The target is a sulfurtransferase TusA family protein from *Acinetobacter*, possibly one domain of it.

Target sequence: MTDPNATFIEIDAIGKPCPMPLLMLKRAIKSAPAQQKFCLKASDPNSEIDILRYCQLQKRQCQMIKISEHELHYIIE

Starting binder, a nanobody numbered sequentially along the chain shown: QVQLVESGGGLVQAEGSLRLSCLVSGDDFDDYYMGWYRQAPGKQREFVARITLFGNTRYADSVRGRFTISKDNSKKTLYLQMGSLQPEDTAVYYCRLNGWGSYWGQGTQVTVSS

Folding the sequences together gives this model.
């Protein structure tokens, strides 16, 4: 079932080096309602381990989708 | 502001060991990727090792198996344990922090004699 009022906040971290994608995600999560969903866009594949670990610690589902060699999307629920 | 103070450098014989320390003053120690770089005379500064916020490590191939990066969040200190040192490891070693800001230490000299 799709919630028609659910929105994903986009976090654009394309081109940002580690650890900026993670830090931008941390800031966004801390400043949003508990149910807020995010799409984090990042380029550096070295960020993946820390992003997934952070989502696990925050008890959130996180899926990584590789769009291209330099564009990774993290769907965070 | 963040300040970095390296220590632990010096003169050591080949096959010896040293431990470098980088004391971090300032806020948000836990929000940095931390690393060591080195620069030999006449050469470009090169990557040595890095540790992430959650403790994941990466090493340059030339030091893998001989060097160990670690940190102690309670002491706000980054470490580099260097073993099996060789003359080609002679360099100034710098600590570096990357987070919302990027910072370098002033460096500590490591000299490995044969």

Every structure and every effect on binding described here was computed, not measured; plausible as they may be, they remain predictions.

### Variant 1: F54→Y/G55→D

Both mutations were in CDR2 of the binder. F54 lay against D50, R53, Y54 and L57 of the target, while G55 had no steady target contact. The variant was predicted to stabilize the complex, so both mutations were carried into the reference. Binder Y54 kept all four of the old contacts and added target L22, and D55 still touched nothing. Nearby, binder L53 gained contact with L22 and a backbone hydrogen bond to D50, although Y33 and T52 lost their contacts with D50. A likely reason is that tyrosine kept the aromatic ring while adding a polar hydroxyl, which suits a patch of mixed character.

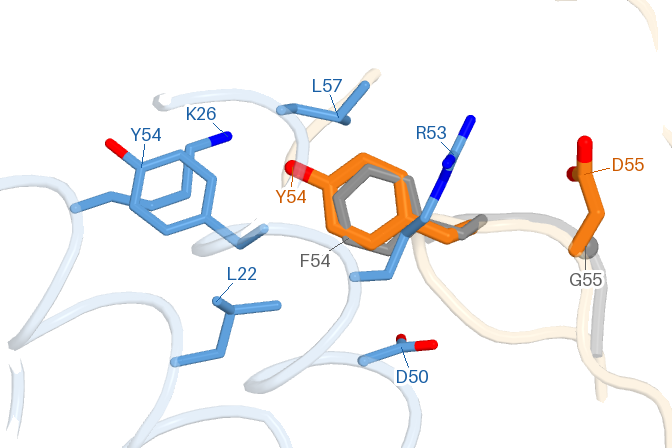
Close-up of F54→Y/G55→D with target residues L22, K26, D50, R53, Y54 and L57; the old side chains are gray, the new ones orange and the target's residues blue. Throughout, dashed lines are the polar contacts of just the one model drawn; the text counts only contacts that most of the models share.

### Variant 2: D31→Q/L53→P

In CDR1, binder D31 touched target L23 and formed a salt bridge with K26. In CDR2, binder L53 rested on P19 and L22, and its backbone hydrogen-bonded to D50. Together the mutations were predicted to destabilize the complex strongly, and the reference was unchanged. The model could not place this variant reliably, so there are no new contacts to read. Glutamine carries no charge to pair with K26, which may be part of the reason, but the two mutations were not separated.

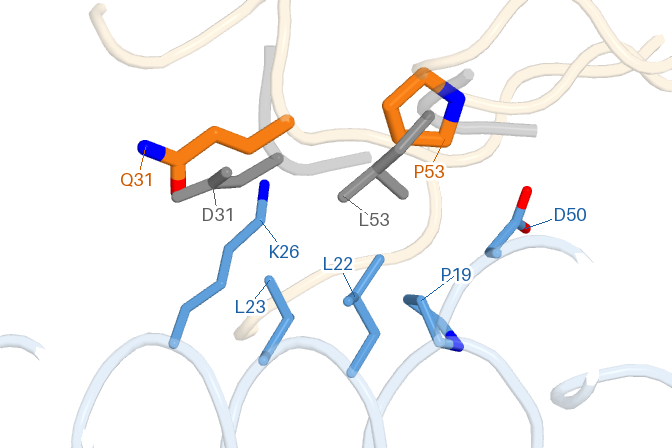
Close-up of L53→P and D31→Q, with target residues P19, L22, L23, K26 and D50.

### Variant 3: Y33→S/Y54→M

Binder Y33, in CDR1, contacted C18 and P19 of the target. Binder Y54 covered target L22, D50, R53, Y54 and L57. The pair was predicted to stabilize the complex, and both mutations joined the reference. S33 kept only P19. M54 gave up L22 and L57 but stayed against D50, R53 and Y54, and its backbone now hydrogen-bonded to D50 and R53. Those backbone bonds may have compensated for the smaller contact area; the contacts do not fully explain the gain.

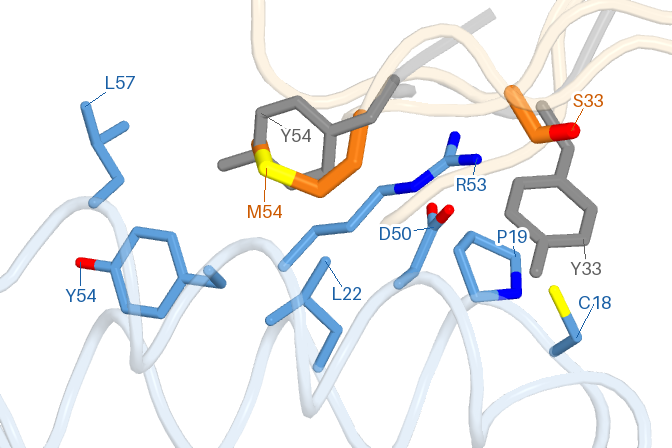
Close-up of Y54→M and Y33→S, with target residues C18, P19, L22, D50, R53, Y54 and L57.

### Variant 4: S33→D/L53→F

S33 touched target P19. L53 now sat against P19, L22 and L23, with its backbone hydrogen bond to D50. This variant was predicted to destabilize the complex, and neither mutation was kept. D33 still met P19 but came close to target D50, and two negative charges repel, a probable part of the cost. F53 held on to L22 and L23 but lost P19 and the backbone bond to D50. Binder M54 lost its own backbone bond to D50 as well.

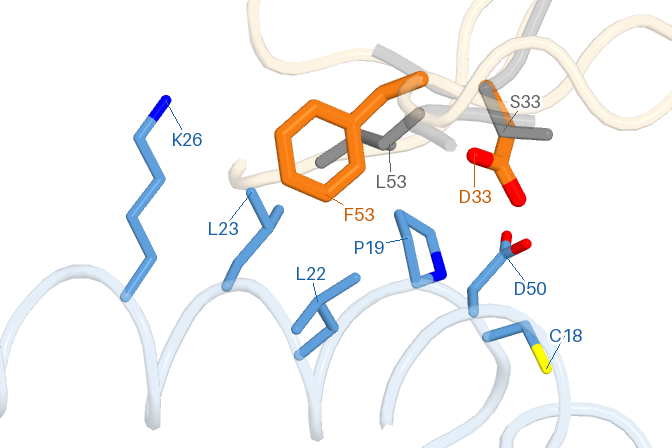
Close-up of L53→F and S33→D, with target residues C18, P19, L22, L23, K26 and D50.

### Variant 5: S33→L/N98→D

S33 again started from its single contact with target P19. N98, in CDR3, only grazed that same proline. The prediction was that these mutations stabilize the complex, and both entered the reference. L33 reached C18 as well as P19, while D98 made the same light contact as before. The nonpolar leucine probably suits this patch better than the small, polar serine, though the variant does not show how much D98 contributed.

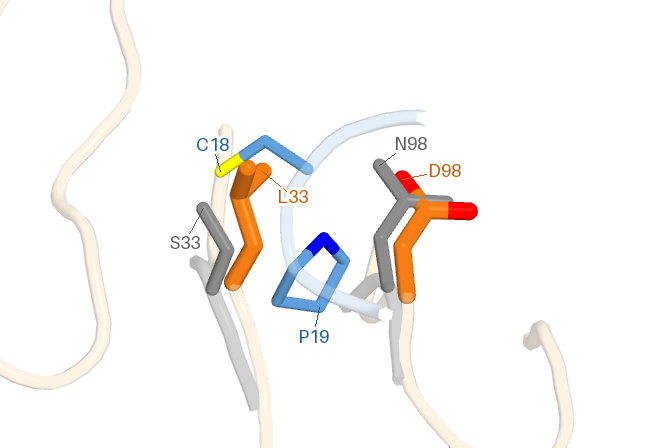
Close-up of S33→L and N98→D, with target residues C18 and P19.

### Variant 6: M54→E/N56→I

Binder M54 lay against target D50, R53 and Y54, with backbone hydrogen bonds to D50 and R53. N56, also in CDR2, lightly touched I49 and D50. A strongly destabilized complex was predicted, and the reference stood. E54 kept its neighbors and its backbone bond to R53 but lost the one to D50, and binder L53 lost its backbone bond to D50 too. I56 settled against I49. Repulsion between glutamate and D50 is a reasonable suspect, with I56's share unknown.

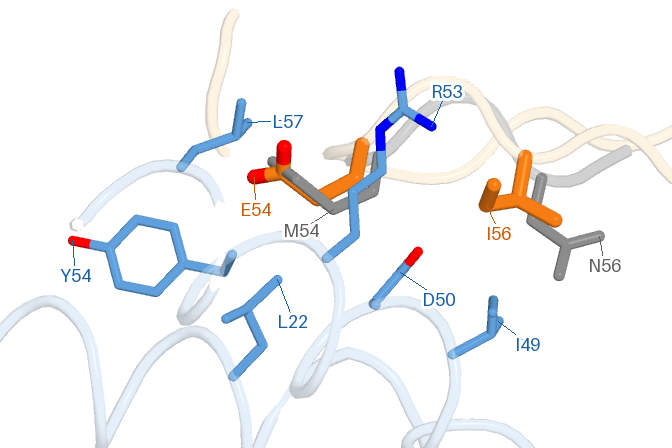
Close-up of M54→E and N56→I, with target residues L22, I49, D50, R53, Y54 and L57.

### Variant 7: L53→R/D98→L

L53 sat among target P19, L22 and L23 and hydrogen-bonded to D50 through its backbone; D98 skimmed P19. The mutations were predicted to be strongly destabilizing for the complex, and they were dropped. No dependable arrangement of the interface emerged. Arginine would put a long, charged side chain where leucine had met mostly nonpolar residues, which may explain some of the loss.

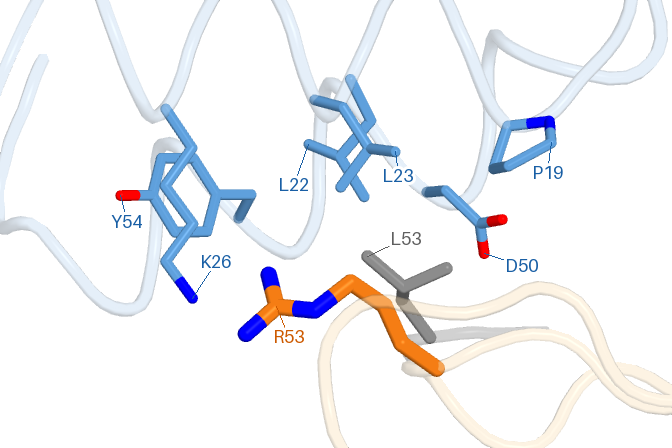
Close-up of L53→R, with target residues P19, L22, L23, K26, D50 and Y54.

### Variant 8: T52→A/R58→K

Both residues are in CDR2. T52 hydrogen-bonded to target D50 and lay against it, and R58 hydrogen-bonded to N46. The variant was predicted to destabilize the complex, so the reference kept T52 and R58. K58 preserved the bond to N46, but A52 hardly met D50, and binder L53 lost its backbone bond there. Alanine has no hydroxyl for hydrogen bonding, so the contacts point toward position 52, without proving it.

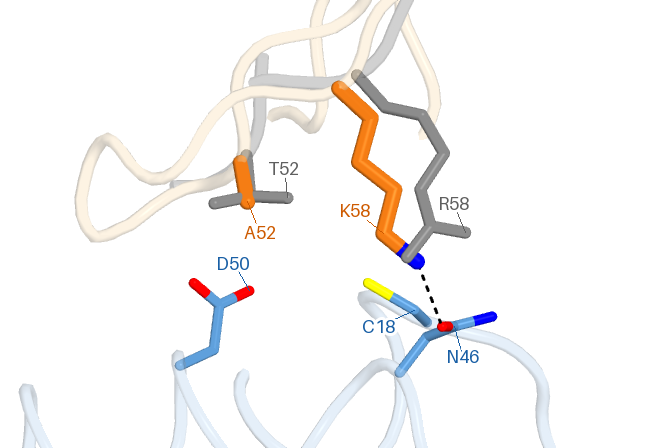
Close-up of T52→A and R58→K, with target residues C18, N46 and D50.

### Variant 9: L33→R/G99→K

L33 covered target C18 and P19. G99, in CDR3, came lightly against P19, M20 and L23. The predicted effect was to destabilize the complex strongly, and the reference did not change. The modelled interface was too uncertain to yield contacts. Two long, positively charged side chains had replaced a leucine and a glycine facing largely nonpolar residues, a plausible source of trouble.

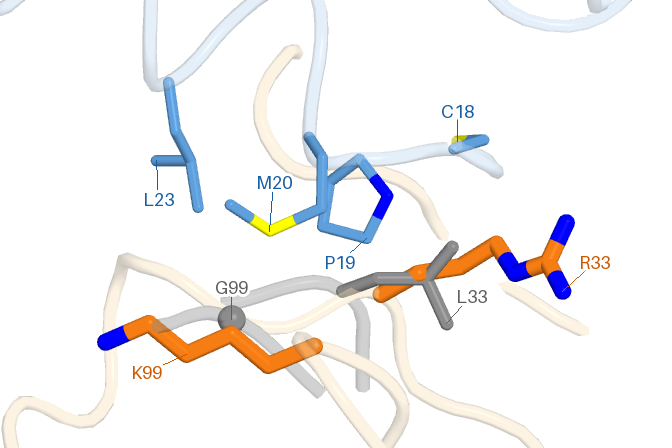
Close-up of G99→K and L33→R, with target residues C18, P19, M20 and L23.

### Variant 10: D31→L/T52→Y

D31 held its salt bridge with target K26 and its contact with L23, while T52 bonded to D50. Replacing both was predicted to destabilize the complex by a large margin, and neither was retained. Again the model gave no trustworthy interface. Leucine cannot form a salt bridge, and tyrosine is much bulkier than threonine; either could matter.

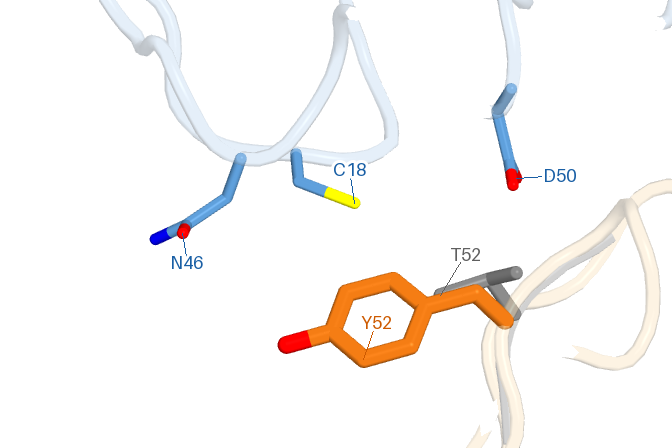
Close-up of T52→Y, laid onto the earlier design's pose, with target residues C18, N46 and D50.

### Variant 11: D30→Y/L33→I

D30, in CDR1, was just within reach of target K26, and L33 touched C18 and P19. The complex was predicted to be destabilized, and the reference kept both residues. Y30 had no steady target contact, while I33 met the same two residues as leucine. Losing a negative charge near K26 may have contributed, but the contacts explain this result only in part.

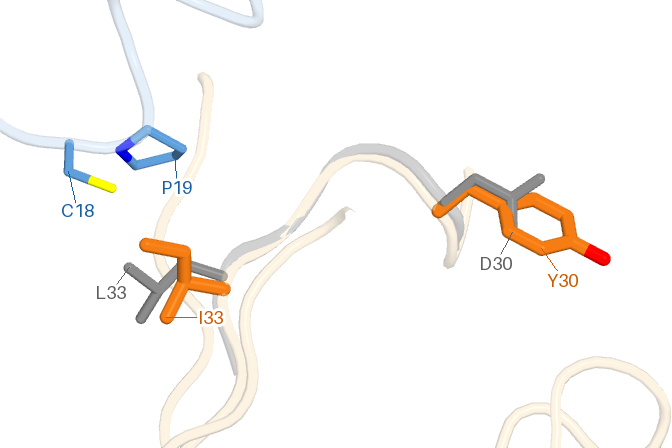
Close-up of L33→I and D30→Y, with target residues C18 and P19.

### Variant 12: D31→E/L53→F

D31 paired with target K26 and touched L23. L53 had its P19, L22 and L23 contacts and its backbone bond to D50. This combination was predicted to destabilize the complex strongly and was not adopted. E31 kept both of aspartate's contacts, and binder D30 even gained a salt bridge with K26. F53, however, lost P19 and the backbone bond, M54 lost its backbone bond to D50, and L33 lost C18. Phenylalanine's larger size may have disturbed this region.

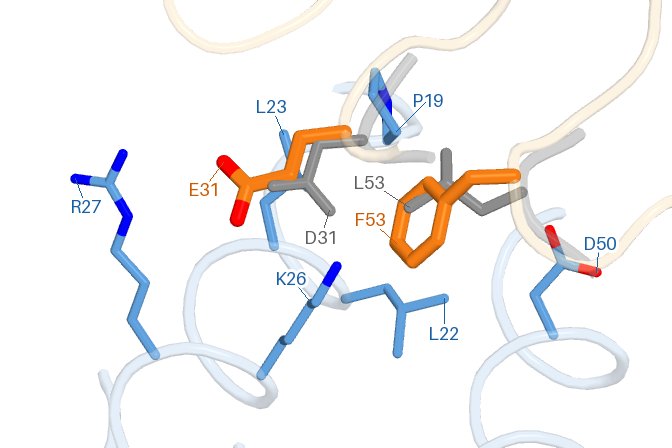
Close-up of L53→F and D31→E, with target residues P19, L22, L23, K26, R27 and D50.

### Variant 13: N56→F/G99→S

N56 lightly met target I49 and D50; G99 did the same with P19, M20 and L23. The variant was predicted to be strongly destabilizing, and the reference stayed put. Yet F56 made fuller contact, with I49 and R53, and S99 kept glycine's light contacts. Nothing in these contacts accounts for so large a loss.

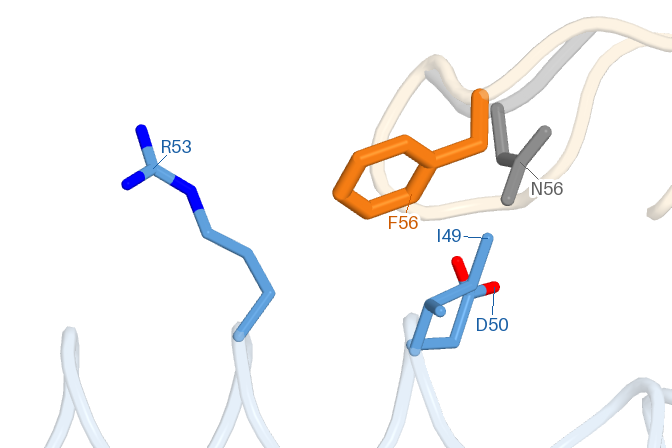
Close-up of N56→F, with target residues I49, D50 and R53.

### Variant 14: D31→E/L33→P

D31 contributed its salt bridge to target K26 and its contact with L23, and L33 its contacts with C18 and P19. A large destabilization of the complex was predicted, and both mutations were discarded. The model settled on no clear interface. Glutamate preserves the charge, whereas proline restricts the backbone, so P33 may be the greater problem, but the pair was not separated.

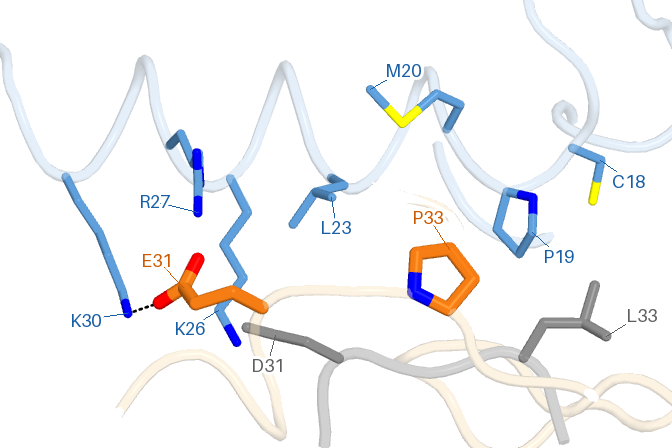
Close-up of D31→E and L33→P, with target residues C18, P19, M20, L23, K26, R27 and K30.

### Variant 15: L33→R/L53→F

Both leucines faced nonpolar target residues: L33 met C18 and P19, and L53 met P19, L22 and L23. Their joint replacement was predicted to destabilize the complex strongly, leaving the reference as it was. Contacts could not be assigned with confidence. Arginine's charge probably suits the C18 and P19 patch poorly.

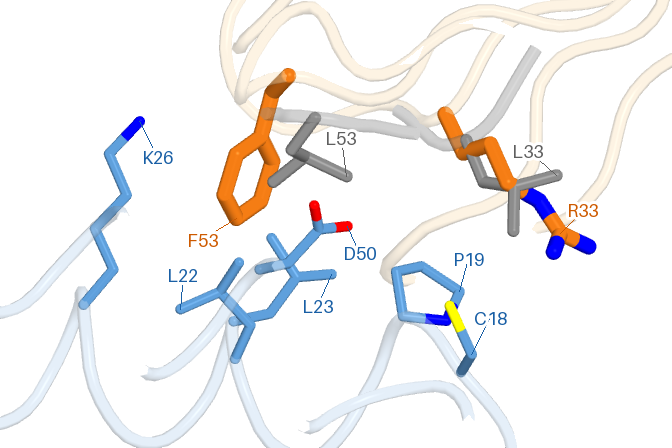
Close-up of L53→F and L33→R, with target residues C18, P19, L22, L23, K26 and D50.

### Variant 16: D98→E/W100→F

D98 brushed target P19. W100, also in CDR3, covered M20, L23, M24 and R27. The variant was predicted to destabilize the complex, and W100 and D98 remained. E98 behaved like aspartate, whereas F100 lost M24 and kept the other three. Phenylalanine's smaller aromatic surface is a likely reason.

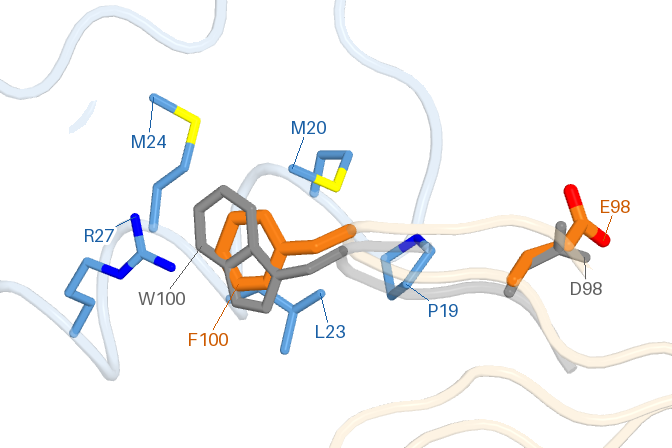
Close-up of W100→F and D98→E, with target residues P19, M20, L23, M24 and R27.

### Variant 17: D98→L/G99→D

D98 lightly touched target P19, and G99 sat close to P19, M20 and L23. These mutations were predicted to destabilize the complex strongly, and the reference was retained. The interface could not be modelled reliably. D99 would bring a charge toward mostly nonpolar residues, which may have hurt.

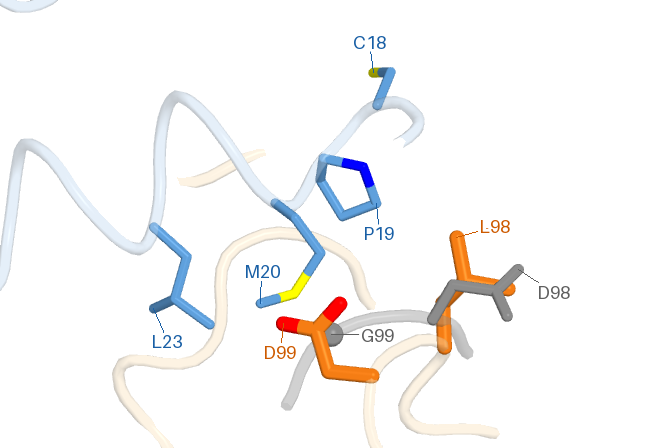
Close-up of G99→D and D98→L, with target residues C18, P19, M20 and L23.

### Variant 18: L53→F/G99→R

L53 still filled its place beside target P19, L22 and L23, with G99 lightly against P19, M20 and L23. The prediction was a strongly destabilized complex, and neither mutation was kept. No firm contacts could be read. Both replacements are larger, and arginine adds charge, so crowding is a fair guess.

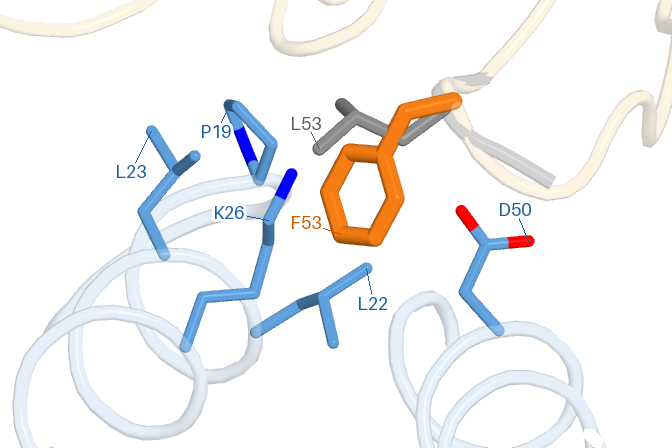
Close-up of L53→F, laid onto the earlier design's pose, with target residues P19, L22, L23, K26 and D50.

### The final design

The best design was the reference set by variant 5. It differed from the start by Y33→L, F54→M, G55→D and N98→D, and was predicted to stabilize the complex strongly relative to the start.

Final binder: QVQLVESGGGLVQAEGSLRLSCLVSGDDFDDYLMGWYRQAPGKQREFVARITLMDNTRYADSVRGRFTISKDNSKKTLYLQMGSLQPEDTAVYYCRLDGWGSYWGQGTQVTVSS

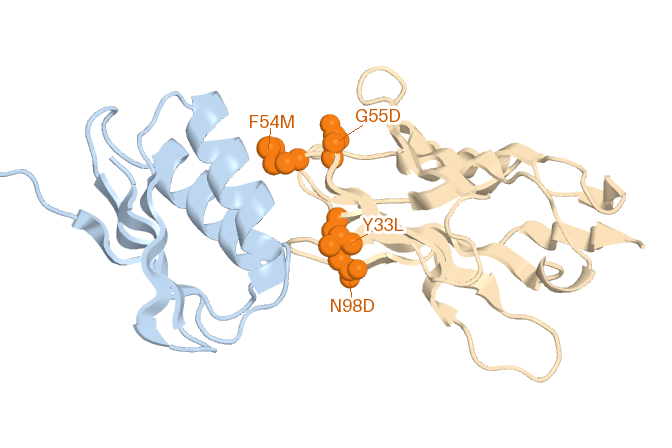
The whole final complex, with the target pale blue, the binder pale orange and the side chains that differ from the start as orange spheres.

### What this target wants from a binder

The predictions favor a nonpolar center flanked by a few polar anchors. At position 33, leucine was the preferred partner for target C18 and P19; aspartate, arginine, proline and even isoleucine all came in losing pairs. At 53, leucine fits beside P19, L22 and L23, and proline, arginine and phenylalanine never appeared in a favorable variant. Position 100 favors tryptophan's broad aromatic surface over M20, L23, M24 and R27.

Among the anchors, aspartate at 31 pairs with K26. Uncharged replacements fared badly, and so did glutamate, though always alongside another mutation. Threonine at 52 bonds to D50, and position 58 needs a side chain that can hydrogen-bond to N46, which both arginine and lysine did. Position 54 accepted tyrosine and then methionine, but not glutamate, close to D50.

Some preferences are less well explained. Glycine at 99 and asparagine at 56 touch the target only lightly, yet every variant that changed either one was predicted to be much worse. The aspartates at 55 and 98 arrived with other mutations, so their own value is unknown. Overall, the predictions advise against adding negative charge near D50, placing arginine among the nonpolar contacts, or assuming that a larger side chain will bind better.